Client: The target is a retrotransposon Copia-like N-terminal domain-containing protein from Daphnia.

Target sequence: MATSPLKDVGHLTKFDGTNFTRWQQGLMLILEQHELLPIINGTEVKPSEIITDNTVKNAKAISNWCRKDCTVRNYIYATITDELRDTLCTSTLAADMYQRVRNQQLSLR

Starting minibinder: MISEKIKRRYRTILAFFTLFIDFLKYYLEGLEDGELTEEDEEEAKEFLNFNVKMLKKLLKKLIELIKEE

Predicted complex (target, then binder):
């Protein structure tokens, strides 16, 4: 049986505030495997709407991006401990959620 | 009187519902377009199961916090 990407992240050690490097490495491997890394490194941004005759011509591209973004948000949510979710998981953008985890690591230094 | 701990839990639940609604919206668009593979469909089922489990956990914690008040 092919393993779901969500189950793959479920086996990672969760970020507990002390293990950013291990968490980051595991997350990046899974994101790269599923071609989702551009969602958090800024190279794939939400497409702007292209409207012709009152119709969004690129609605499919926008939908595909939004699906990728919410998938990454769920990966990050699933790999953070319950204790930290109230602080780190209030964003509606995957890149923002990732940066909050990264910024917390910098604050702990 | 609602404590700051309960307020944070409400915000987390709201953000999680937003994630859940976004998933449902864009999954349905993929089904309508015929673009989902069998792997995509399996991922969607696992995502739904995980999200429901997490929502239950969050609501249980909120109920327990309210009982302490």

Consultant: All structures and binding effects here are computed estimates, with no experimental test behind them.

Client: What happens with serine in place of the binder's Asp33 and asparagine in place of Glu35?

Consultant: Predicted affinity falls, so the starting design remains the running best. Asp33, in the first helix, and Glu35, in the following loop, both form salt bridges with target Lys60. Losing their charges may matter, but this candidate cannot be placed reliably on the target, so its contacts are unknown.

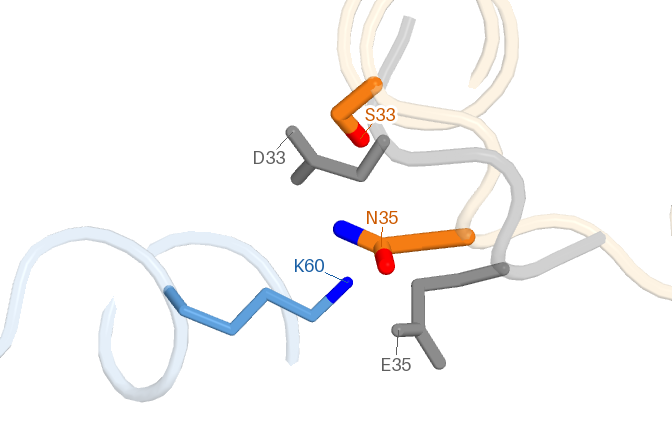
Ser33 and Asn35 near target Lys60, overlaid on the earlier pose, with old side chains gray, new ones orange and target residues blue. These views use one predicted model apiece and draw its polar contacts as dashes; only those that persist from model to model count as bonds in the text.

Client: And tryptophan in place of Glu46, with glycine in place of Phe50?

Consultant: The pair lowers predicted affinity and is dropped. In the second helix, Glu46 pairs with target Lys7, while Phe50 lies against target Leu6 and Ala78. Again the binding geometry is uncertain. Glycine removes a hydrophobic side chain and tends to destabilize helices, a plausible cost, though tryptophan could contribute.

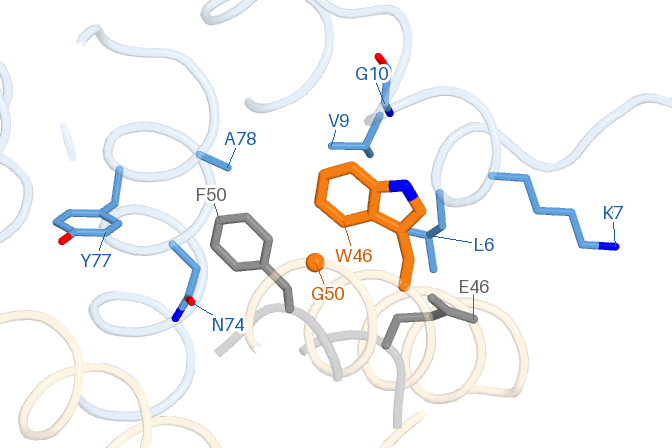
Trp46 and Gly50 with target Leu6, Lys7, Tyr77 and Ala78.

Client: What about aspartate in place of Glu39 and glutamate in place of Lys57?

Consultant: Predicted affinity rises, and this candidate becomes the running best. Both positions are in the second helix. Lys57 pairs with target Asp82 but sits near the like charge of target Arg85, whereas Glu57 forms a salt bridge with that arginine. Position 39 has no consistent contact either way, so the charge reversal is the likelier cause, though it is not tested alone.

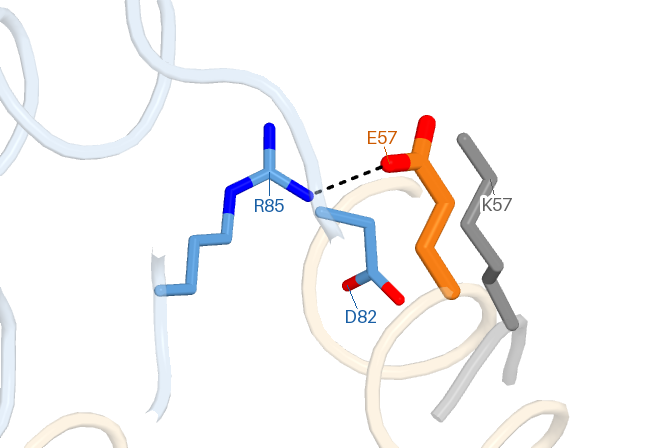
Glutamate in place of Lys57, beside target Asp82 and Arg85.

Client: How does tyrosine in place of Arg8 fare?

Consultant: Predicted affinity falls, and Arg8 stays. Tyrosine keeps this first-helix position against target Asp86 and also reaches Cys89, but the binder's Ala15, Tyr26 and Phe47 lose contacts. A positive side chain may suit the acidic surroundings better than a neutral ring.

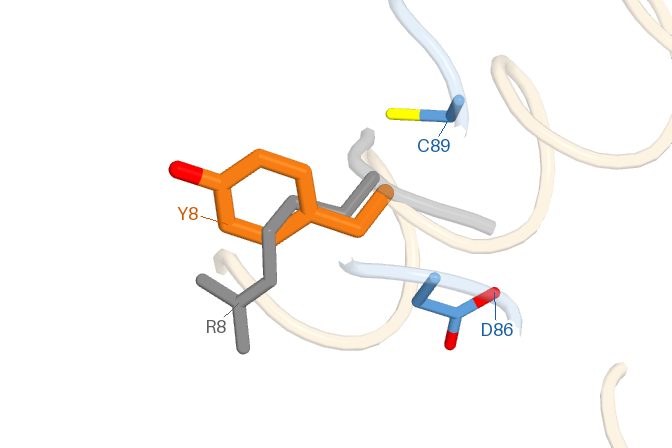
Tyrosine in place of Arg8, with target Asp86 and Cys89.

Client: Suppose we put glutamine in place of Glu57 and histidine in place of Leu58?

Consultant: That brings a fall in predicted affinity, so neither is kept. His58 hydrogen-bonds to target Tyr77, which leucine only grazes, but Gln57 gives up the salt bridge to target Arg85. The lost charge pairing may outweigh the new bond.

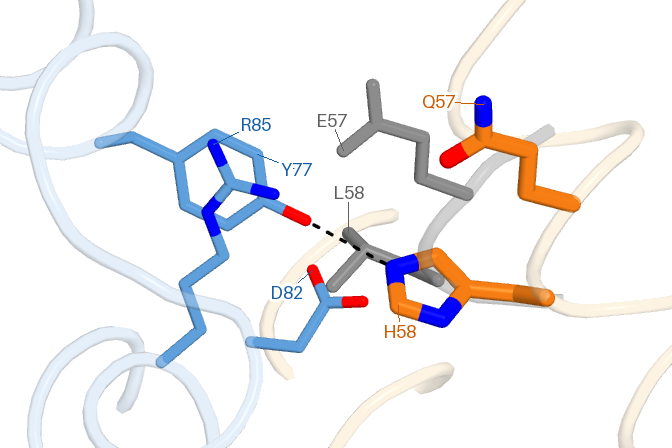
Gln57 and His58 near target Tyr77, Asp82 and Arg85.

Client: What does phenylalanine in place of Ala15 do?

Consultant: It lowers predicted affinity and is set aside. Alanine, in the first helix, rests against target Thr90, while the ring extends to Tyr77, Cys89, Ser91 and Met97 as well. However, the binder's Leu19 loses target Tyr77, suggesting that the extra bulk displaces neighboring packing.

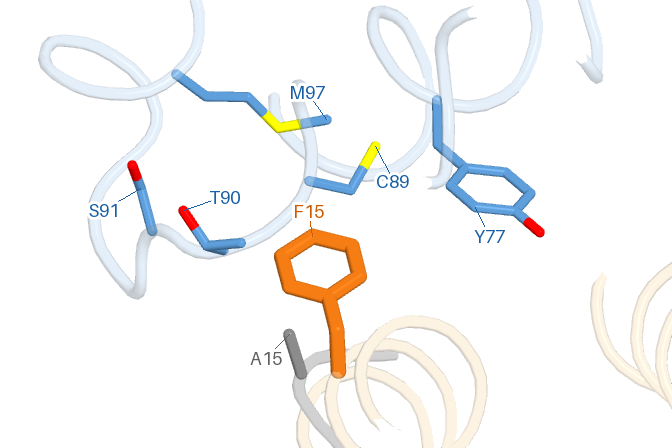
Phenylalanine in place of Ala15, among target Tyr77, Cys89, Thr90 and Met97.

Client: And lysine in place of Arg8?

Consultant: Predicted affinity is essentially unchanged, so the running best keeps arginine. Lysine lies against target Asp86 just as arginine does. Together with the tyrosine result, this suggests that a long, positive side chain is what suits the position.

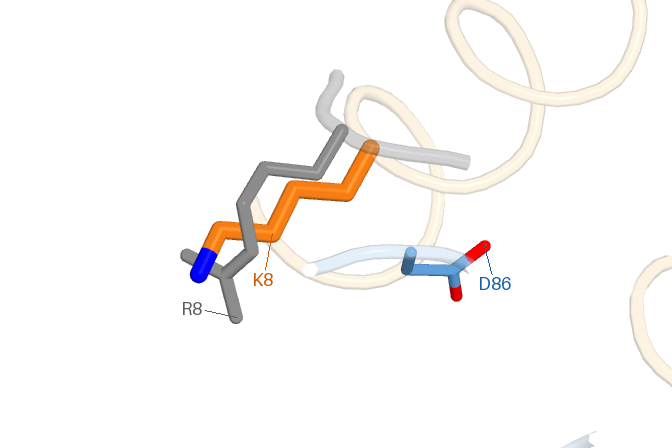
Lysine in place of Arg8, next to target Asp86.

Client: What about valine in place of Glu46?

Consultant: Predicted affinity holds about level, and valine is not adopted. Glutamate hydrogen-bonds to target Ser4 and pairs with Lys7, while valine simply touches target Leu6 and Lys7. Those polar links appear replaceable, perhaps because water competes for them.

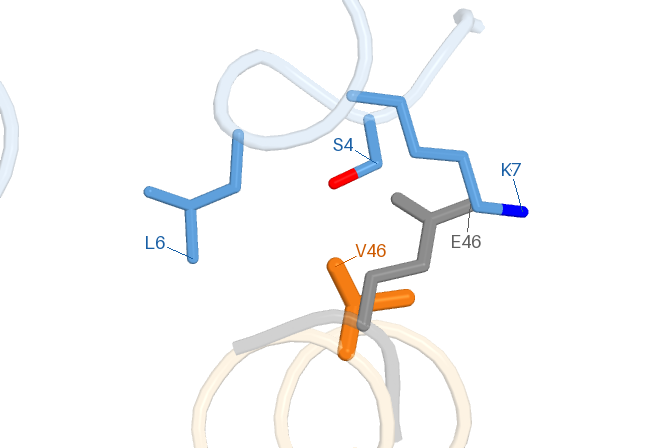
Valine in place of Glu46, with target Ser4, Leu6 and Lys7.

Client: How about threonine in place of Arg11 and tyrosine in place of Phe23?

Consultant: With these first-helix mutations predicted affinity falls, and both are discarded. The original residues only brush the target, whereas Thr11 meets its Cys89 and Tyr23 its Arg67. Meanwhile, binder Thr12 stops packing against target Asp86 and binder Ala15 leaves target Thr90. The helix may sit less well, but neither mutation can be singled out.

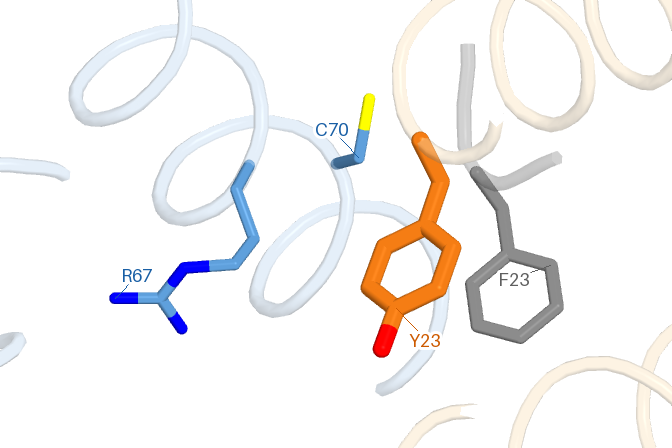
Tyrosine in place of Phe23, near target Arg67 and Cys70.

Client: What follows from glutamate in place of Asp40 and aspartate in place of Met54?

Consultant: Predicted affinity rises, making this the running best. In the second helix, Asp40 has no lasting contact, but the longer glutamate reaches target Arg67 for a salt bridge. Met54 lies against target Tyr77 and Arg85; aspartate hydrogen-bonds to the former and pairs with the latter. Binder Tyr27 also gains a hydrogen bond to target Thr71, and binder Arg11 replaces Arg9 as a partner of target Asp86. Either new charge match could drive the gain.

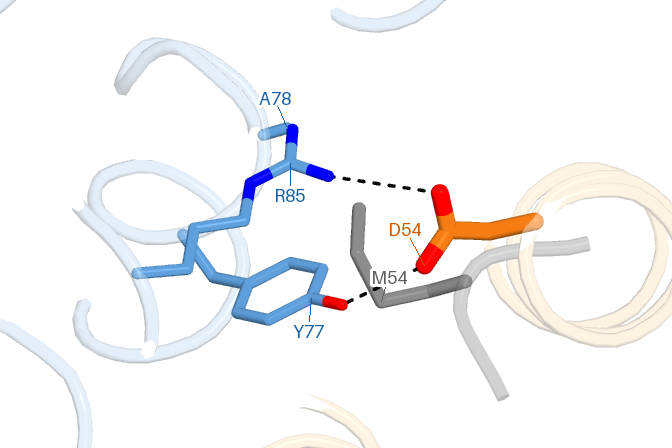
Aspartate in place of Met54, with target Tyr77, Ala78 and Arg85.

Client: And leucine in place of Phe16, with lysine in place of Glu43?

Consultant: Predicted affinity falls, leaving the running best as it is. Leu16, in the first helix, still touches target Tyr77, though with a smaller side chain. Lys43, in the second, trades a hydrogen bond to target His34 for a salt bridge with target Asp8. Binder Arg9 also loses its pairing with target Asp82. These contacts do not show which mutation is responsible.

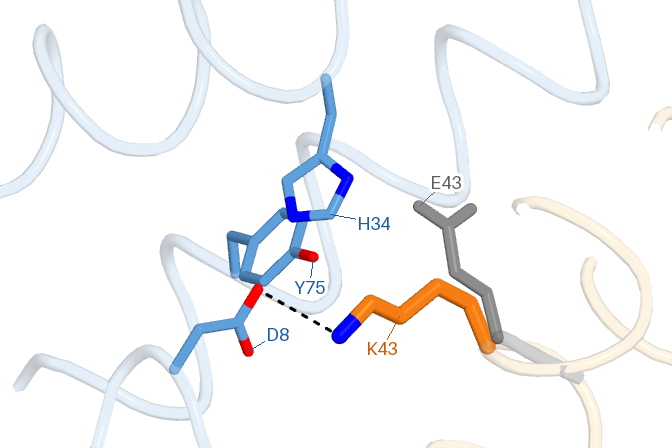
Lysine in place of Glu43, near target Asp8, His34 and Tyr75.

Client: What if we put methionine in place of Asp54 and asparagine in place of Leu58?

Consultant: Predicted affinity falls sharply, and neither is retained. Methionine loses the hydrogen bond to target Tyr77 and the salt bridge to Arg85, while Asn58 gives up only glancing contacts. This supports the value of Asp54, although losing leucine could also weaken the binder's own fold.

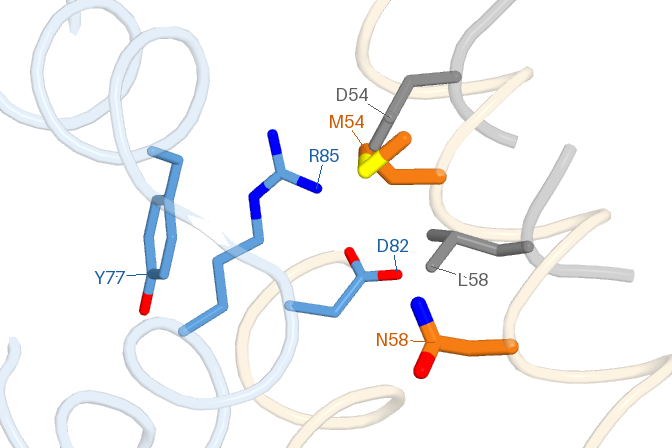
Met54 and Asn58 with target Tyr77, Asp82 and Arg85.

Client: How do leucine in place of Asp33 and asparagine in place of Phe47 fare?

Consultant: They lower predicted affinity and are left behind. Leu33 still touches target Lys60, without the complementary charge. Phe47, in the second helix, spans target Leu6, Thr71, Asn74 and Tyr75, but asparagine retains only Leu6. The lost hydrophobic coverage is a likely contributor.

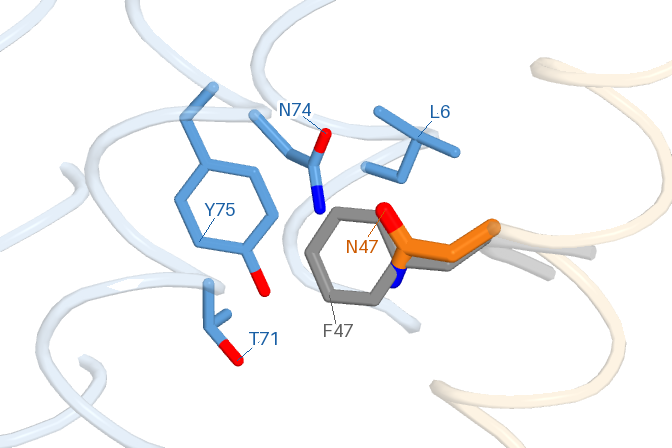
Asparagine in place of Phe47, with target Leu6, Thr71, Asn74 and Tyr75.

Client: What about histidine in place of Arg8 and phenylalanine in place of Leu36?

Consultant: The fall in predicted affinity is large, so both are dropped. In the running best, Arg8 forms a salt bridge with target Asp86 and hydrogen-bonds to the backbone of Glu83. Histidine, shorter and mostly neutral, replaces those bonds with a hydrogen bond to Asp86. In the loop, Phe36 touches target Arg67 as leucine does, but binder Tyr27 loses target Arg67 and Thr71. Both regions may suffer.

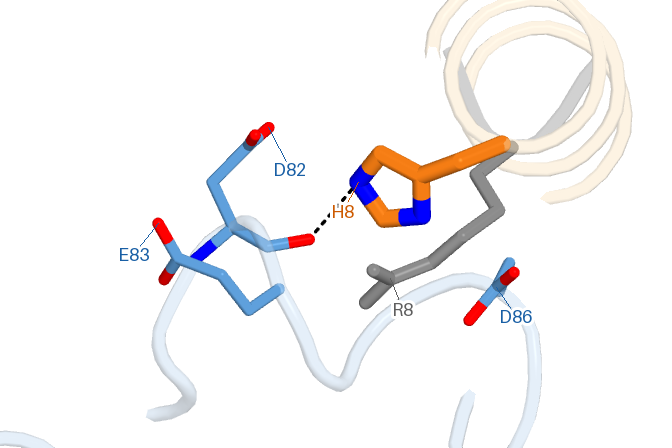
Histidine in place of Arg8, beside target Asp82, Glu83 and Asp86.

Client: And glutamine in place of Leu19, with arginine in place of Glu35?

Consultant: Predicted affinity drops steeply, and the running best stands. Leu19, midway along the first helix, nestles against target Arg73 and Tyr77; glutamine exchanges that for a hydrogen bond to target Asn74. Arg35 brings a positive charge near target Lys60, though contact is marginal. Lost packing and charge repulsion are both plausible causes.

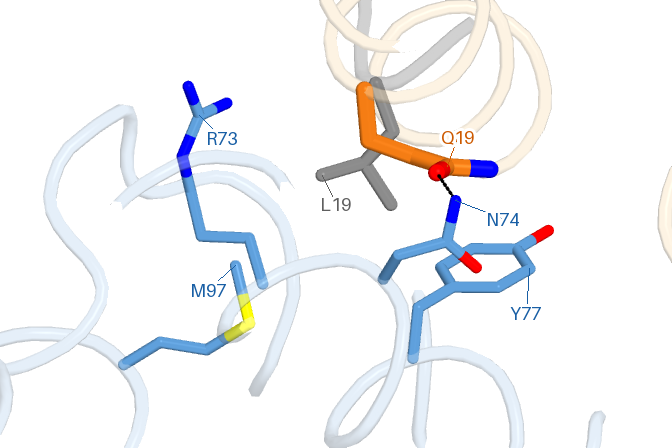
Glutamine in place of Leu19, among target Arg73, Asn74, Tyr77 and Met97.

Client: What happens with isoleucine in place of Leu19 and methionine in place of Asp22?

Consultant: Predicted affinity falls a long way, and neither is carried forward. No trustworthy bound arrangement emerges, so the explanation is tentative. Methionine cannot reproduce the salt bridge from Asp22 to target Arg73, and isoleucine, branching closer to the backbone, may fit leucine's space poorly.

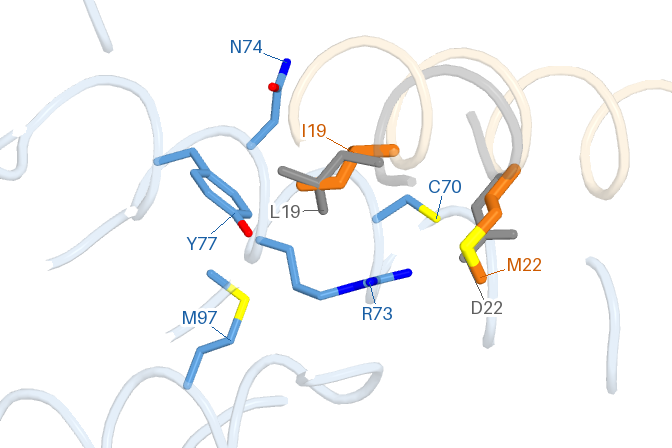
Ile19 and Met22 with target Cys70, Arg73, Asn74 and Tyr77.

Client: What does phenylalanine in place of Ala15 do in the present running best?

Consultant: It causes a large fall in predicted affinity, so alanine stays. The ring reaches target Tyr77, Cys89 and Met97 instead of Thr90. Binder Leu19 again loses target Tyr77, and binder Arg11 loses its salt bridge to target Asp86. Seeing Leu19 affected in both backgrounds strengthens the case for crowding.

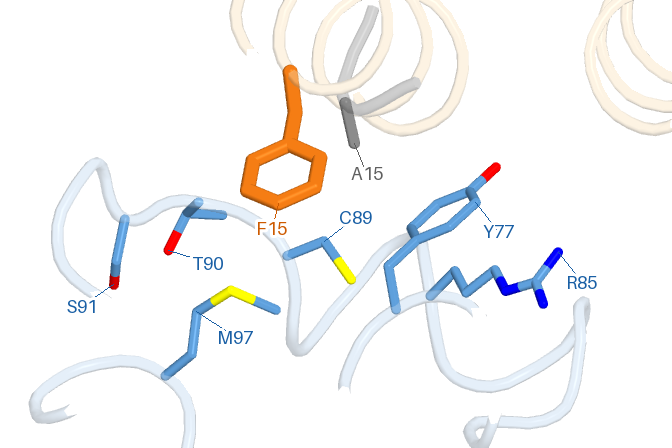
Phenylalanine in place of Ala15, near target Tyr77, Cys89, Thr90 and Met97.

Client: How about isoleucine in place of Glu43?

Consultant: Predicted affinity rises, and this candidate takes over as the running best. Glutamate hydrogen-bonds to target His34, while isoleucine lies against both His34 and Thr71. Binder Asp39 now supplies a hydrogen bond to that histidine, although binder Phe47 loses target Leu6 and Thr71. The spot seems to favor nonpolar packing, with a neighbor meeting the polar need.

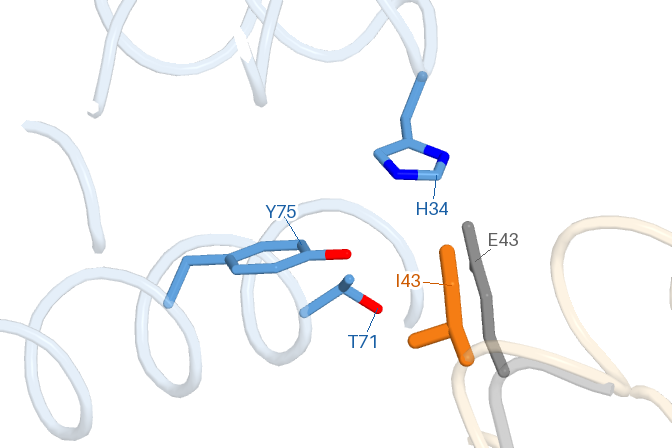
Isoleucine in place of Glu43, with target His34, Thr71 and Tyr75.

Client: And leucine in place of Phe47?

Consultant: Predicted affinity hardly moves, so phenylalanine remains. Leucine keeps the contacts with target Asn74 and Tyr75 but not Val9, and binder Asn51 gains a hydrogen bond to target Asn74. Given the earlier asparagine candidate, hydrophobic bulk seems more relevant here than aromaticity.

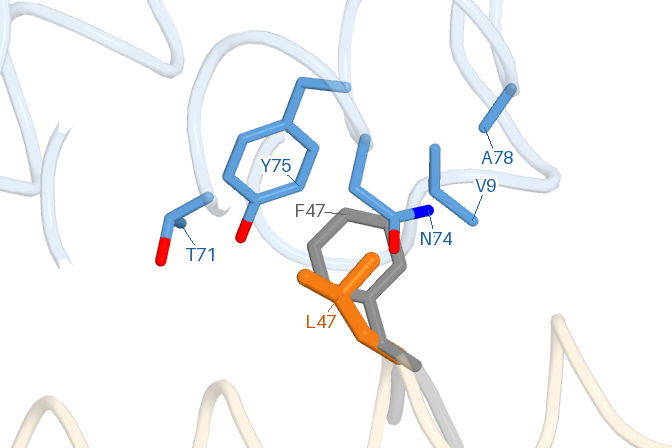
Leucine in place of Phe47, among target Val9, Asn74, Tyr75 and Ala78.

Client: Which design comes out best overall?

Consultant: The one carrying Asp39, Glu40, Ile43, Asp54 and Glu57. Its predicted affinity is far above the starting design's, and its interface is modeled with confidence.

Final sequence: MISEKIKRRYRTILAFFTLFIDFLKYYLEGLEDGELTEDEEEIAKEFLNFNVKDLKELLKKLIELIKEE

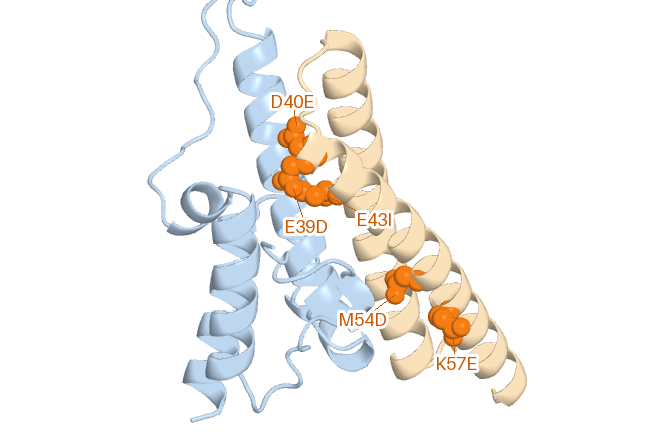
The final complex, with the target pale blue, the binder pale orange and side chains that differ from the start as orange spheres.

Client: So what does this target want from a binder?

Consultant: The predictions favor a hydrophobic center with matched charges around it. The binder's Phe16, Leu19, Phe47 and Phe50 cover the target surface around Asn74 and Tyr77, with leucine tolerated at 47. Ile43 adds nonpolar packing against target His34 and Thr71, and the binder's Tyr26 and Tyr27 lie against target Arg67 and Cys70.

Acidic side chains are favored at binder positions 22, 40 and 54, facing target Arg73, Arg67 and Arg85, and probably at 33 and 35 near target Lys60. Glutamate at 57 accompanies a predicted gain, though it is not among the final contacts. Much of this evidence comes from paired mutations, so individual contributions remain uncertain. The target's acidic patch at Asp82 and Asp86 suits the binder's arginines at 8, 9 and 11, while binder position 46 accepts valine as well as glutamate.

The predictions favor keeping binder position 15 small and avoiding neutral rings at 8, polar replacements at 19 or 47, glycine at 50 and the loss of acids facing the target's arginines.